# Shaping a minibinder for an ApaG domain

The target is the ApaG domain from a Verrucomicrobiae bacterium.

Target sequence: MPHHGGGWRVSHPRAPFFHRIFFTSRTIFEILNPVGRTQTRIPKLEGLKVRVDELLYMPALETPPERPHPFAYFISIENQSDREVTLVGRKWIVRQESGGTLVVEGSGVVGKTPRLAIGDTFSYNSYHAVGAHAEVSGGYLFQDDHGNVFAARVPDYHLEIPLWGV

Starting binder: MKYKEILIPVPKSLLGDQKIDEGEVKLSNGILAPFKIEEKDEKTVIAHFFYPNLDPDSPKGKEIIYEIKSYLYSKLAKNLKPD

Here is the predicted structure of the unmutated complex.
């Protein structure tokens, strides 16, 4: 089922299982059926934890002119579950107070699809570019060795442009 | 001396291959804040800043520390990739 949330998100995973999963703009990990209604929520995996270690305004990072305010995020994902998993996708929804919503989704993170053995922690950093204060929702898609798929949600956070940044 | 020392941990992953042991950042109020980098461990360095008349426990002091950290990290993380 190739749908939806349509014109503001694109998913390009090459894994066969990932092609069956369609992210929507309303939730990070809902699957649309052929008529555009959600049929399945991707389950969580007990013990798979996501934390935001740091969120920083970093004004010298490269940004497009219409979104000149970069916020770096530093994230750790800890696998205290009962199985090995591979991070296969991510999705970010950035709701700017100015009204624009930015959606980023794709396979892996920062060009990687890390495998997490039981007890592993994977940490990485990247950034959002925004033009206004914003609320961020995000999550990751994981797959175990049997092809089961799990979602791990990032705690929501706020991006506040500093007064000295404007 | 009326300056307060601020210690800001910086992950080595943020530095990448950079070899930097000192520098300065310019804050929004025009103050140039010099810093020195000290090795801490395999994963972390410490940046040492001095700022005049800082009360680090006050709301204003915390805002100044955030600004210093923001500019420091921005200066050091030139290779950070957007998502």
């Amino acid at each position: 089922m190739p749908h939806h949330g349509g014109g503001w998100r694109v998913s390009h995973p090459r894994a066969p299982f990932f092609h069956r999963i369609f992210f929507t703009s309303r939730t990070i990990f809902e699957i649309l059926n052929p008529v555009g209604r959600t049929q399945t929520r991707i389950p969580k995996l007990e013990g798979l934890k996501v934390r935001v270690d740091e969120l920083l305004y970093m004004p010298a990072l490269e940004t497009p002119p219409e979104r000149p305010h970069p916020f770096a995020y530093f994230i750790s994902i800890e696998n205290q579950s009962d199985r090995e998993v591979t991070l296969v996708g991510r999705k970010w929804i950035v709701r700017q107070e100015s009204g624009g919503t930015l959606v980023v989704e794709g396979s892996g993170v920062v060009g990687k699809t890390p495998r997490l053995a039981i007890g592993d922690t994977f940490s990485y950093n990247s950034y959002h570019a925004v033009g206004a204060h914003a609320e961020v929702s995000g999550g990751y898609l994981f797959q175990d060795d049997h092809g089961n798929v799990f979602a791990a949600r990032v705690p929501d956070y706020h991006l506040e442009i500093p007064l000295w940044g404007v | 001396m009326k300056y307060k020392e601020i210690l800001i941990p910086v992950p080595k992953s943020l530095l990448g291959d950079q070899k930097i042991d000192e520098g300065e950042v310019k804050l929004s109020n025009g103050i140039l804040a010099p810093f020195k980098i000290e090795e801490k461990d395999e994963k972390t360095v410490i940046a040492h800043f001095f700022y005049p008349n800082l009360d680090p426990d006050s709301p204003k002091g915390k805002e100044i520390i955030y600004e210093i950290k923001s500019y420091l990290y921005s200066k050091l993380a030139k290779n950070l990739k957007p998502d």

All structures and outcomes here are computed predictions; no binding was measured.

## Trial 1

Q: What does Asp83Asn, at the tip of the binder's C-terminal tail, do?

A: The predicted effect is positive, and this design becomes the baseline, the best so far. Losing the charge ends a salt bridge to target Arg90, and hydrogen bonds to target Tyr73 and Trp92 also go. Asn83 instead packs against target Tyr73, Val104 and Tyr127 and hydrogen-bonds to His128. A neutral amide may suit these partly hydrophobic surroundings better.

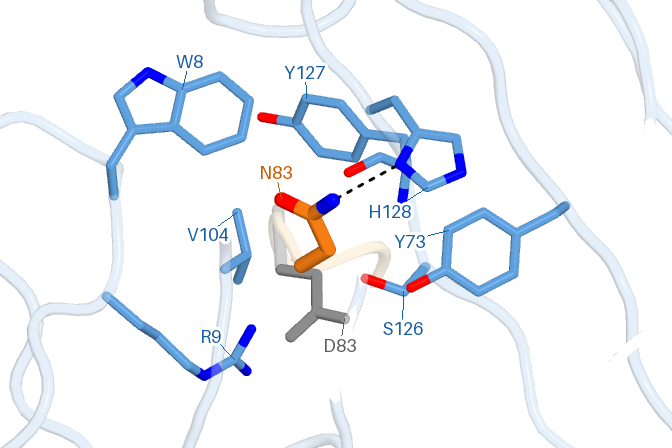
Asp83Asn, with the old side chain gray, the new one orange, and target residues including Tyr73, Val104, Tyr127 and His128 blue. These views use one predicted model apiece and draw its polar contacts as dashes; only those that persist from model to model count as bonds in the text.

## Trial 2

Q: How does Tyr66Phe, which removes a hydroxyl from the binder's helix, fare?

A: Predicted binding is weaker, so the baseline stays. Tyr66 rests against target Leu56, Tyr57 and Trp164 and hydrogen-bonds to the Tyr57 backbone. Phe66 keeps only Trp164, and binder Tyr73 loses target Phe74. The lost packing is a plausible cause.

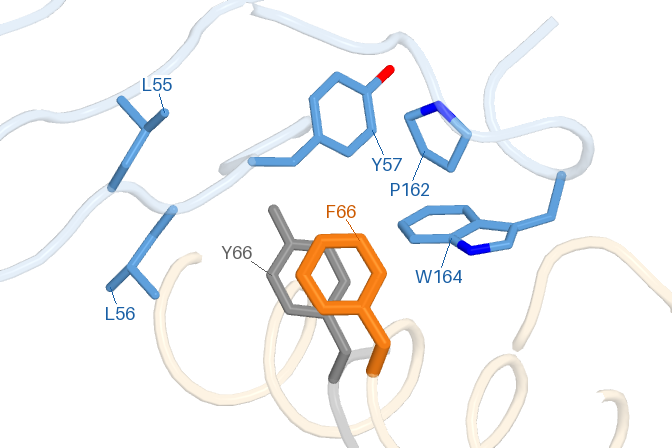
Tyr66Phe beside target Leu56, Tyr57 and Trp164.

## Trial 3

Q: What happens with the helix swaps Glu67Gly and Tyr71Arg?

A: The pair comes out behind in the prediction and is dropped. Glu67 lies against target Trp164, which glycine only grazes. Tyr71 contacts target Pro59 and Trp164, while Arg71 finds no lasting partner. Either loss could matter, as could glycine's tendency to destabilize helices.

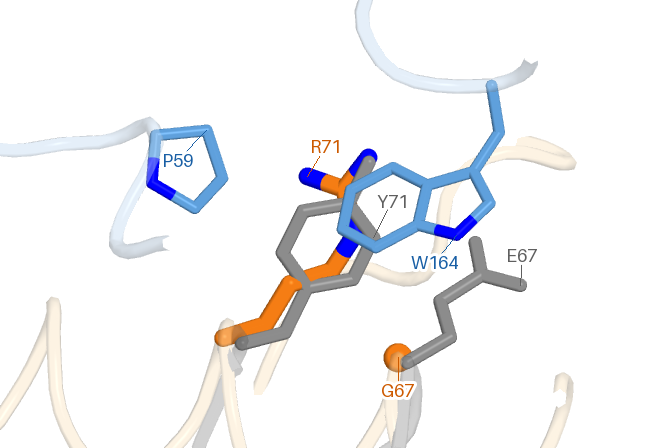
Glu67Gly and Tyr71Arg with target Pro59 and Trp164.

## Trial 4

Q: What about making the helix more hydrophobic with Glu67Met and Tyr73Phe?

A: Together they are expected to enhance affinity, and both enter the baseline. Met67, like glutamate, contacts target Trp164. Binder Phe73 keeps target Leu56 and Met58 but loses Phe74. Less polar side chains may suit these hydrophobic partners, though neither swap can be credited alone.

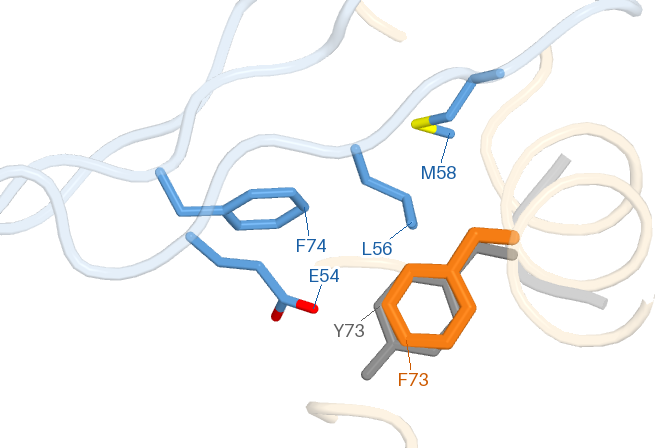
Binder Tyr73Phe among target Glu54, Leu56, Met58 and Phe74.

## Trial 5

Q: How does Tyr66Phe do on this new baseline?

A: It again scores below the baseline and is set aside. The ring gives up target Leu56 and Tyr57, including the backbone hydrogen bond, and sits against Pro162 and Trp164. Elsewhere, binder Ala77 gains target Met58, while binder Lys81 loses target Val110. As in trial 2, leaving Leu56 and Tyr57 seems costly.

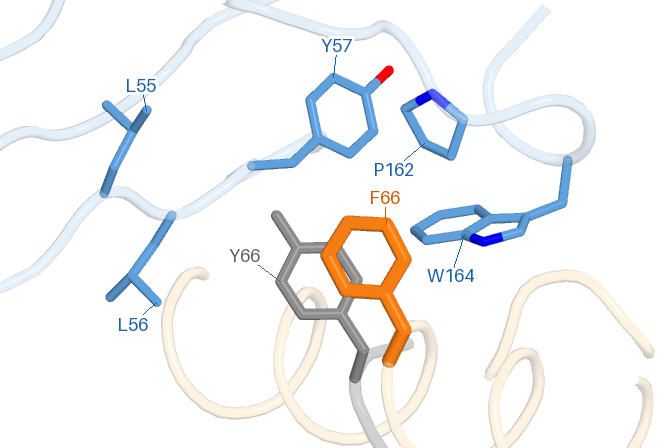
Tyr66Phe with target Leu56, Tyr57, Pro162 and Trp164.

## Trial 6

Q: What follows from pairing Ile6Leu, in the binder's first strand, with Met67Glu?

A: The predicted effect is negative, and neither swap is kept. Position 6 has no stable target contact before or after, and position 67 stays against target Trp164. However, binder Glu63 loses Trp164 and binder Lys81 loses target Val110, so the cost may be indirect.

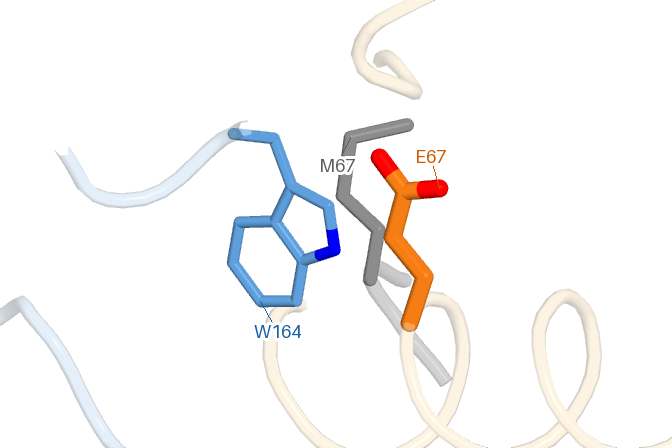
Met67Glu next to target Trp164.

## Trial 7

Q: What does Leu7Glu, adding a charge to the first strand, do?

A: Predicted binding is essentially unchanged, and the baseline keeps Leu7. Neither side chain engages the target steadily, which probably explains the tolerance.

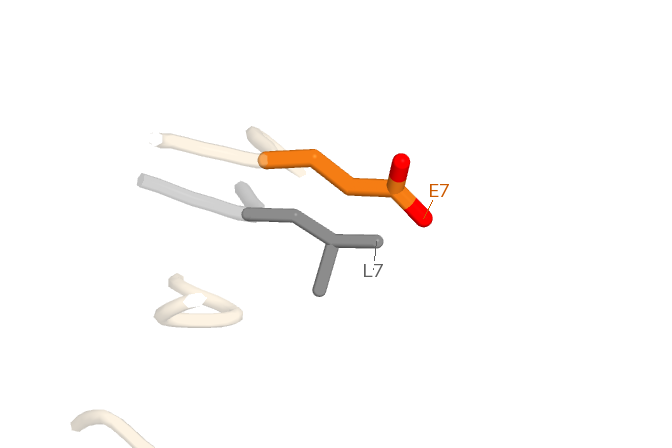
Leu7Glu, with no target residue near enough to draw.

## Trial 8

Q: How does Lys26Thr, in the second strand, fare alongside Met67Glu?

A: The combination is expected to reduce affinity and is discarded. Neither residue at position 26 holds a target contact. Glu67 still meets target Trp164, but binder Lys81 again loses target Val110. Trials 6 and 8 share Met67Glu, suggesting that methionine is preferred in this background, although neither isolates it.

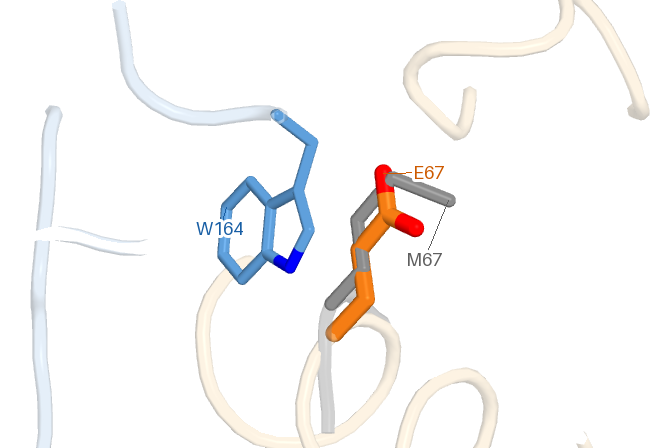
Met67Glu with target Trp164.

## Trial 9

Q: What happens when Glu63Asp in the helix joins Lys78Glu and Asn83Phe in the tail?

A: The design scores far below the baseline, which stands. In the baseline, Glu63 touches target Trp164, Lys78 has no regular partner, and Asn83 hydrogen-bonds to target Ser126, Tyr127 and His128. The variant cannot be placed reliably, so its contacts are unknown. A bulky ring at position 83 might disrupt the tail, but that is a guess.

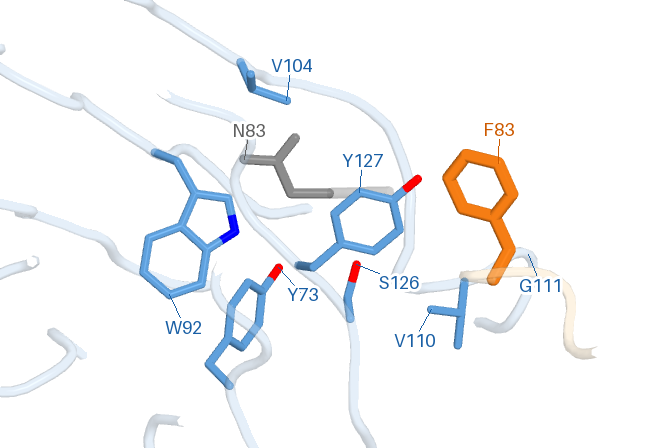
Asn83Phe laid onto the earlier design's pose, near target Tyr73, Trp92, Val104 and Tyr127.

## Trial 10

Q: What about replacing two helix tyrosines with Tyr66His and Tyr71Glu?

A: Predicted binding is much weaker, so both tyrosines stay. His66 keeps target Leu56 and the hydrogen bond to the Tyr57 backbone, but no longer packs against Tyr57 or Trp164. Glu71 loses target Pro59 and Trp164, and binder Ser74 loses target Ala60. The surviving hydrogen bond apparently cannot make up for the missing packing.

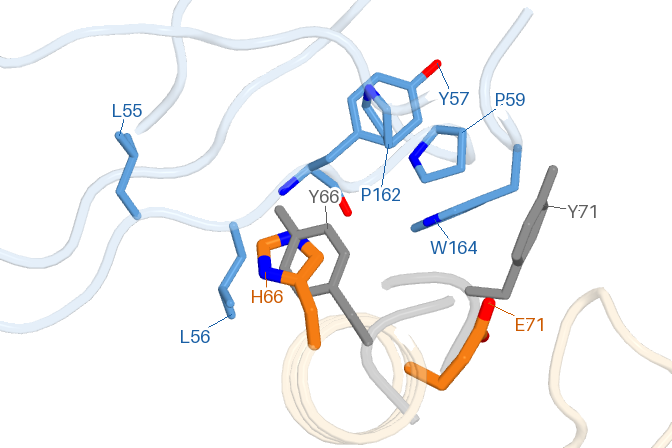
Tyr66His and Tyr71Glu with target Leu56, Tyr57, Pro59 and Trp164.

## Trial 11

Q: How do Tyr66Phe, Met67Glu and Tyr71Arg behave together in the helix?

A: They come out ahead in the prediction and form the new baseline. Phe66 lacks the hydrogen bond and leaves target Trp164, but this time stays against Leu56 and Tyr57. Glu67 and Arg71 both retain Trp164, though Arg71 gives up target Pro59. Binder Lys69 and Ser70 add packing with target Glu54 and Tyr57, respectively, while binder Glu63 and Ser74 lose theirs.

Each swap appears in an earlier design that scores below its baseline. Together they may let the helix settle differently, so the gain belongs to the set.

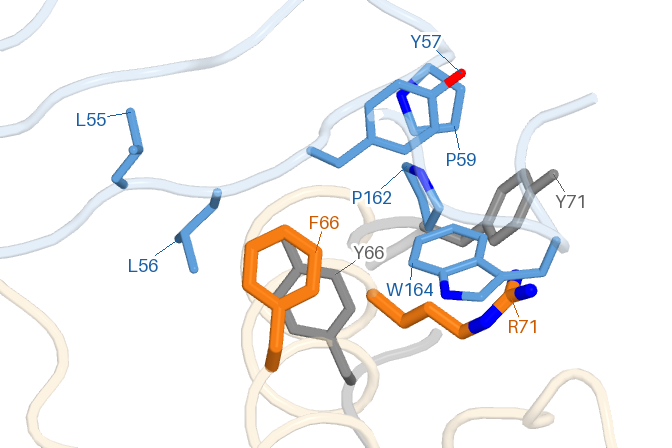
Tyr66Phe and Tyr71Arg beside target Leu56, Tyr57, Pro59 and Trp164.

## Trial 12

Q: What do Lys69Asn in the helix and Asn83Thr at the tail's tip do?

A: The predicted effect is strongly negative, and both are dropped. Asn69 keeps target Leu56 but loses the salt bridge and packing with Glu54. Thr83 retains the backbone hydrogen bonds and gains hydrogen bonds to target Tyr73 and Trp92, yet loses Val104 and His128. The broken charge pair, the altered tail or both may be responsible.

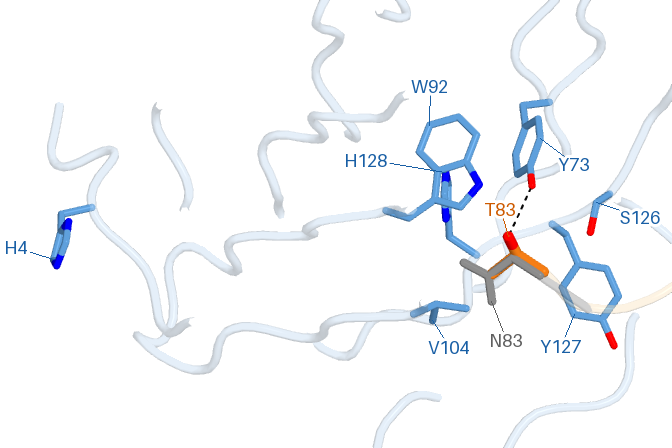
Asn83Thr among target Tyr73, Trp92, Val104, Tyr127 and His128.

## Trial 13

Q: How do Glu67Trp and Ser74Ile in the helix fare with Pro82His in the tail?

A: They come out far behind in the prediction and are not carried forward. Beforehand, Glu67 contacts target Trp164, Ser74 only brushes target Tyr57 through Pro59, and Pro82 engages target Ser126 and Tyr127. Afterwards there is no trustworthy placement, so contacts cannot identify the cause.

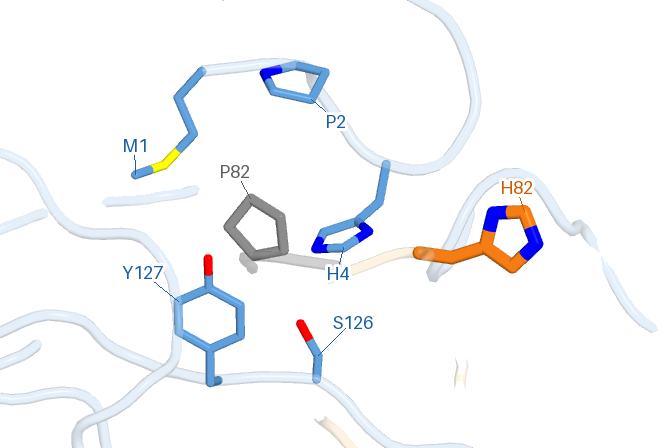
Pro82His laid onto the earlier design's pose, near target Ser126 and Tyr127.

## Trial 14

Q: What does Pro82His do alone?

A: It is expected to reduce affinity sharply, so proline stays. Pro82 lies against target Tyr127, and its backbone hydrogen-bonds to Ser126. His82 holds neither, and the binder shifts. Binder Leu14, Leu80 and Lys81 lose their contacts with target Phe74, Tyr127 and Ser126, respectively. Proline's rigid ring probably helps position the tail, and its loss could also account for trial 13.

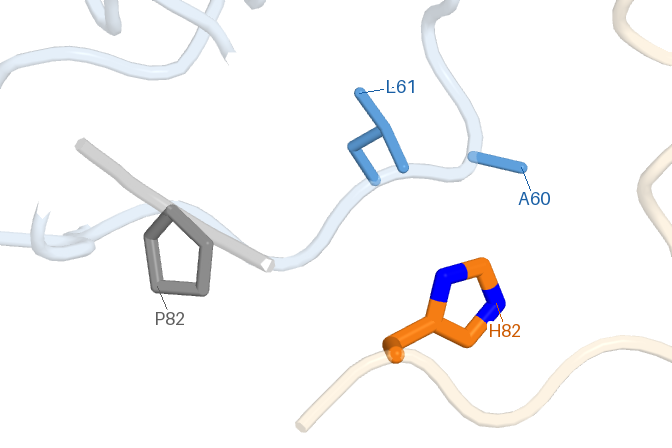
Pro82His with the old binder laid onto the new pose, near target Ala60 and Leu61.

## Trial 15

Q: What about Lys2Ser near the N-terminus, with Glu24Gln and Lys26Thr in the second strand?

A: The design scores about level with the baseline, which is retained. None of these positions keeps a target contact before or after, consistent with the neutral result.

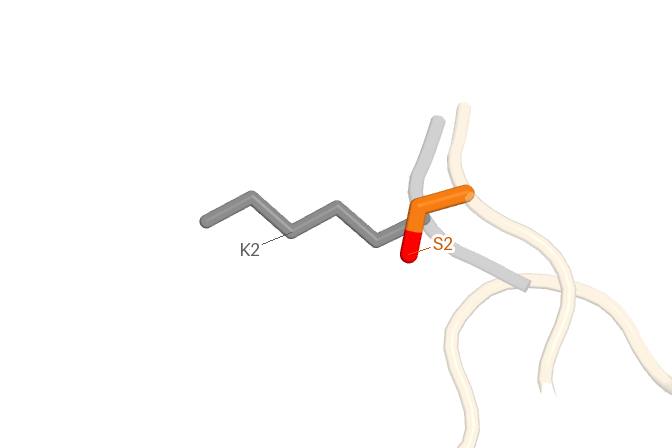
Lys2Ser, with no target residue close enough to show.

## What this target wants from a binder

The best design comes from trial 11. It carries Tyr66Phe, Tyr71Arg, Tyr73Phe and Asp83Asn, scores far above the start, and has a confidently predicted interface.

Final binder: MKYKEILIPVPKSLLGDQKIDEGEVKLSNGILAPFKIEEKDEKTVIAHFFYPNLDPDSPKGKEIIFEIKSRLFSKLAKNLKPN

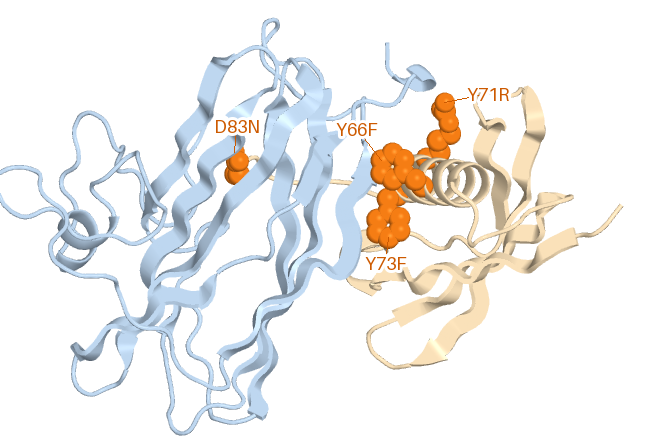
The final complex, with the target pale blue, the binder pale orange and side chains that differ from the start as orange spheres.

In the helix, the predictions favor an aromatic ring at position 66 against target Leu56 and Tyr57, and another at 73 against target Leu56, Met58 and Phe74. They also favor keeping Lys69 opposite target Glu54. Binder Ser70 hydrogen-bonds to the target's Tyr57 backbone, while positions 67 and 71 seem to need side chains long enough to reach target Trp164. These choices appear coupled: Phe66 is favored only alongside Glu67 and Arg71.

In the tail, the favored design has hydrophobic Leu80, rigid Pro82 and neutral, polar Asn83 around target Tyr127, with backbone hydrogen bonds to Ser126 and Tyr127.

The predictions argue most directly against histidine at 82. With less certainty, because other swaps accompany them, they disfavor His66, Gly67, Asn69, Glu71, and Phe or Thr at 83. Trials confined to positions away from the interface bring no predicted gain.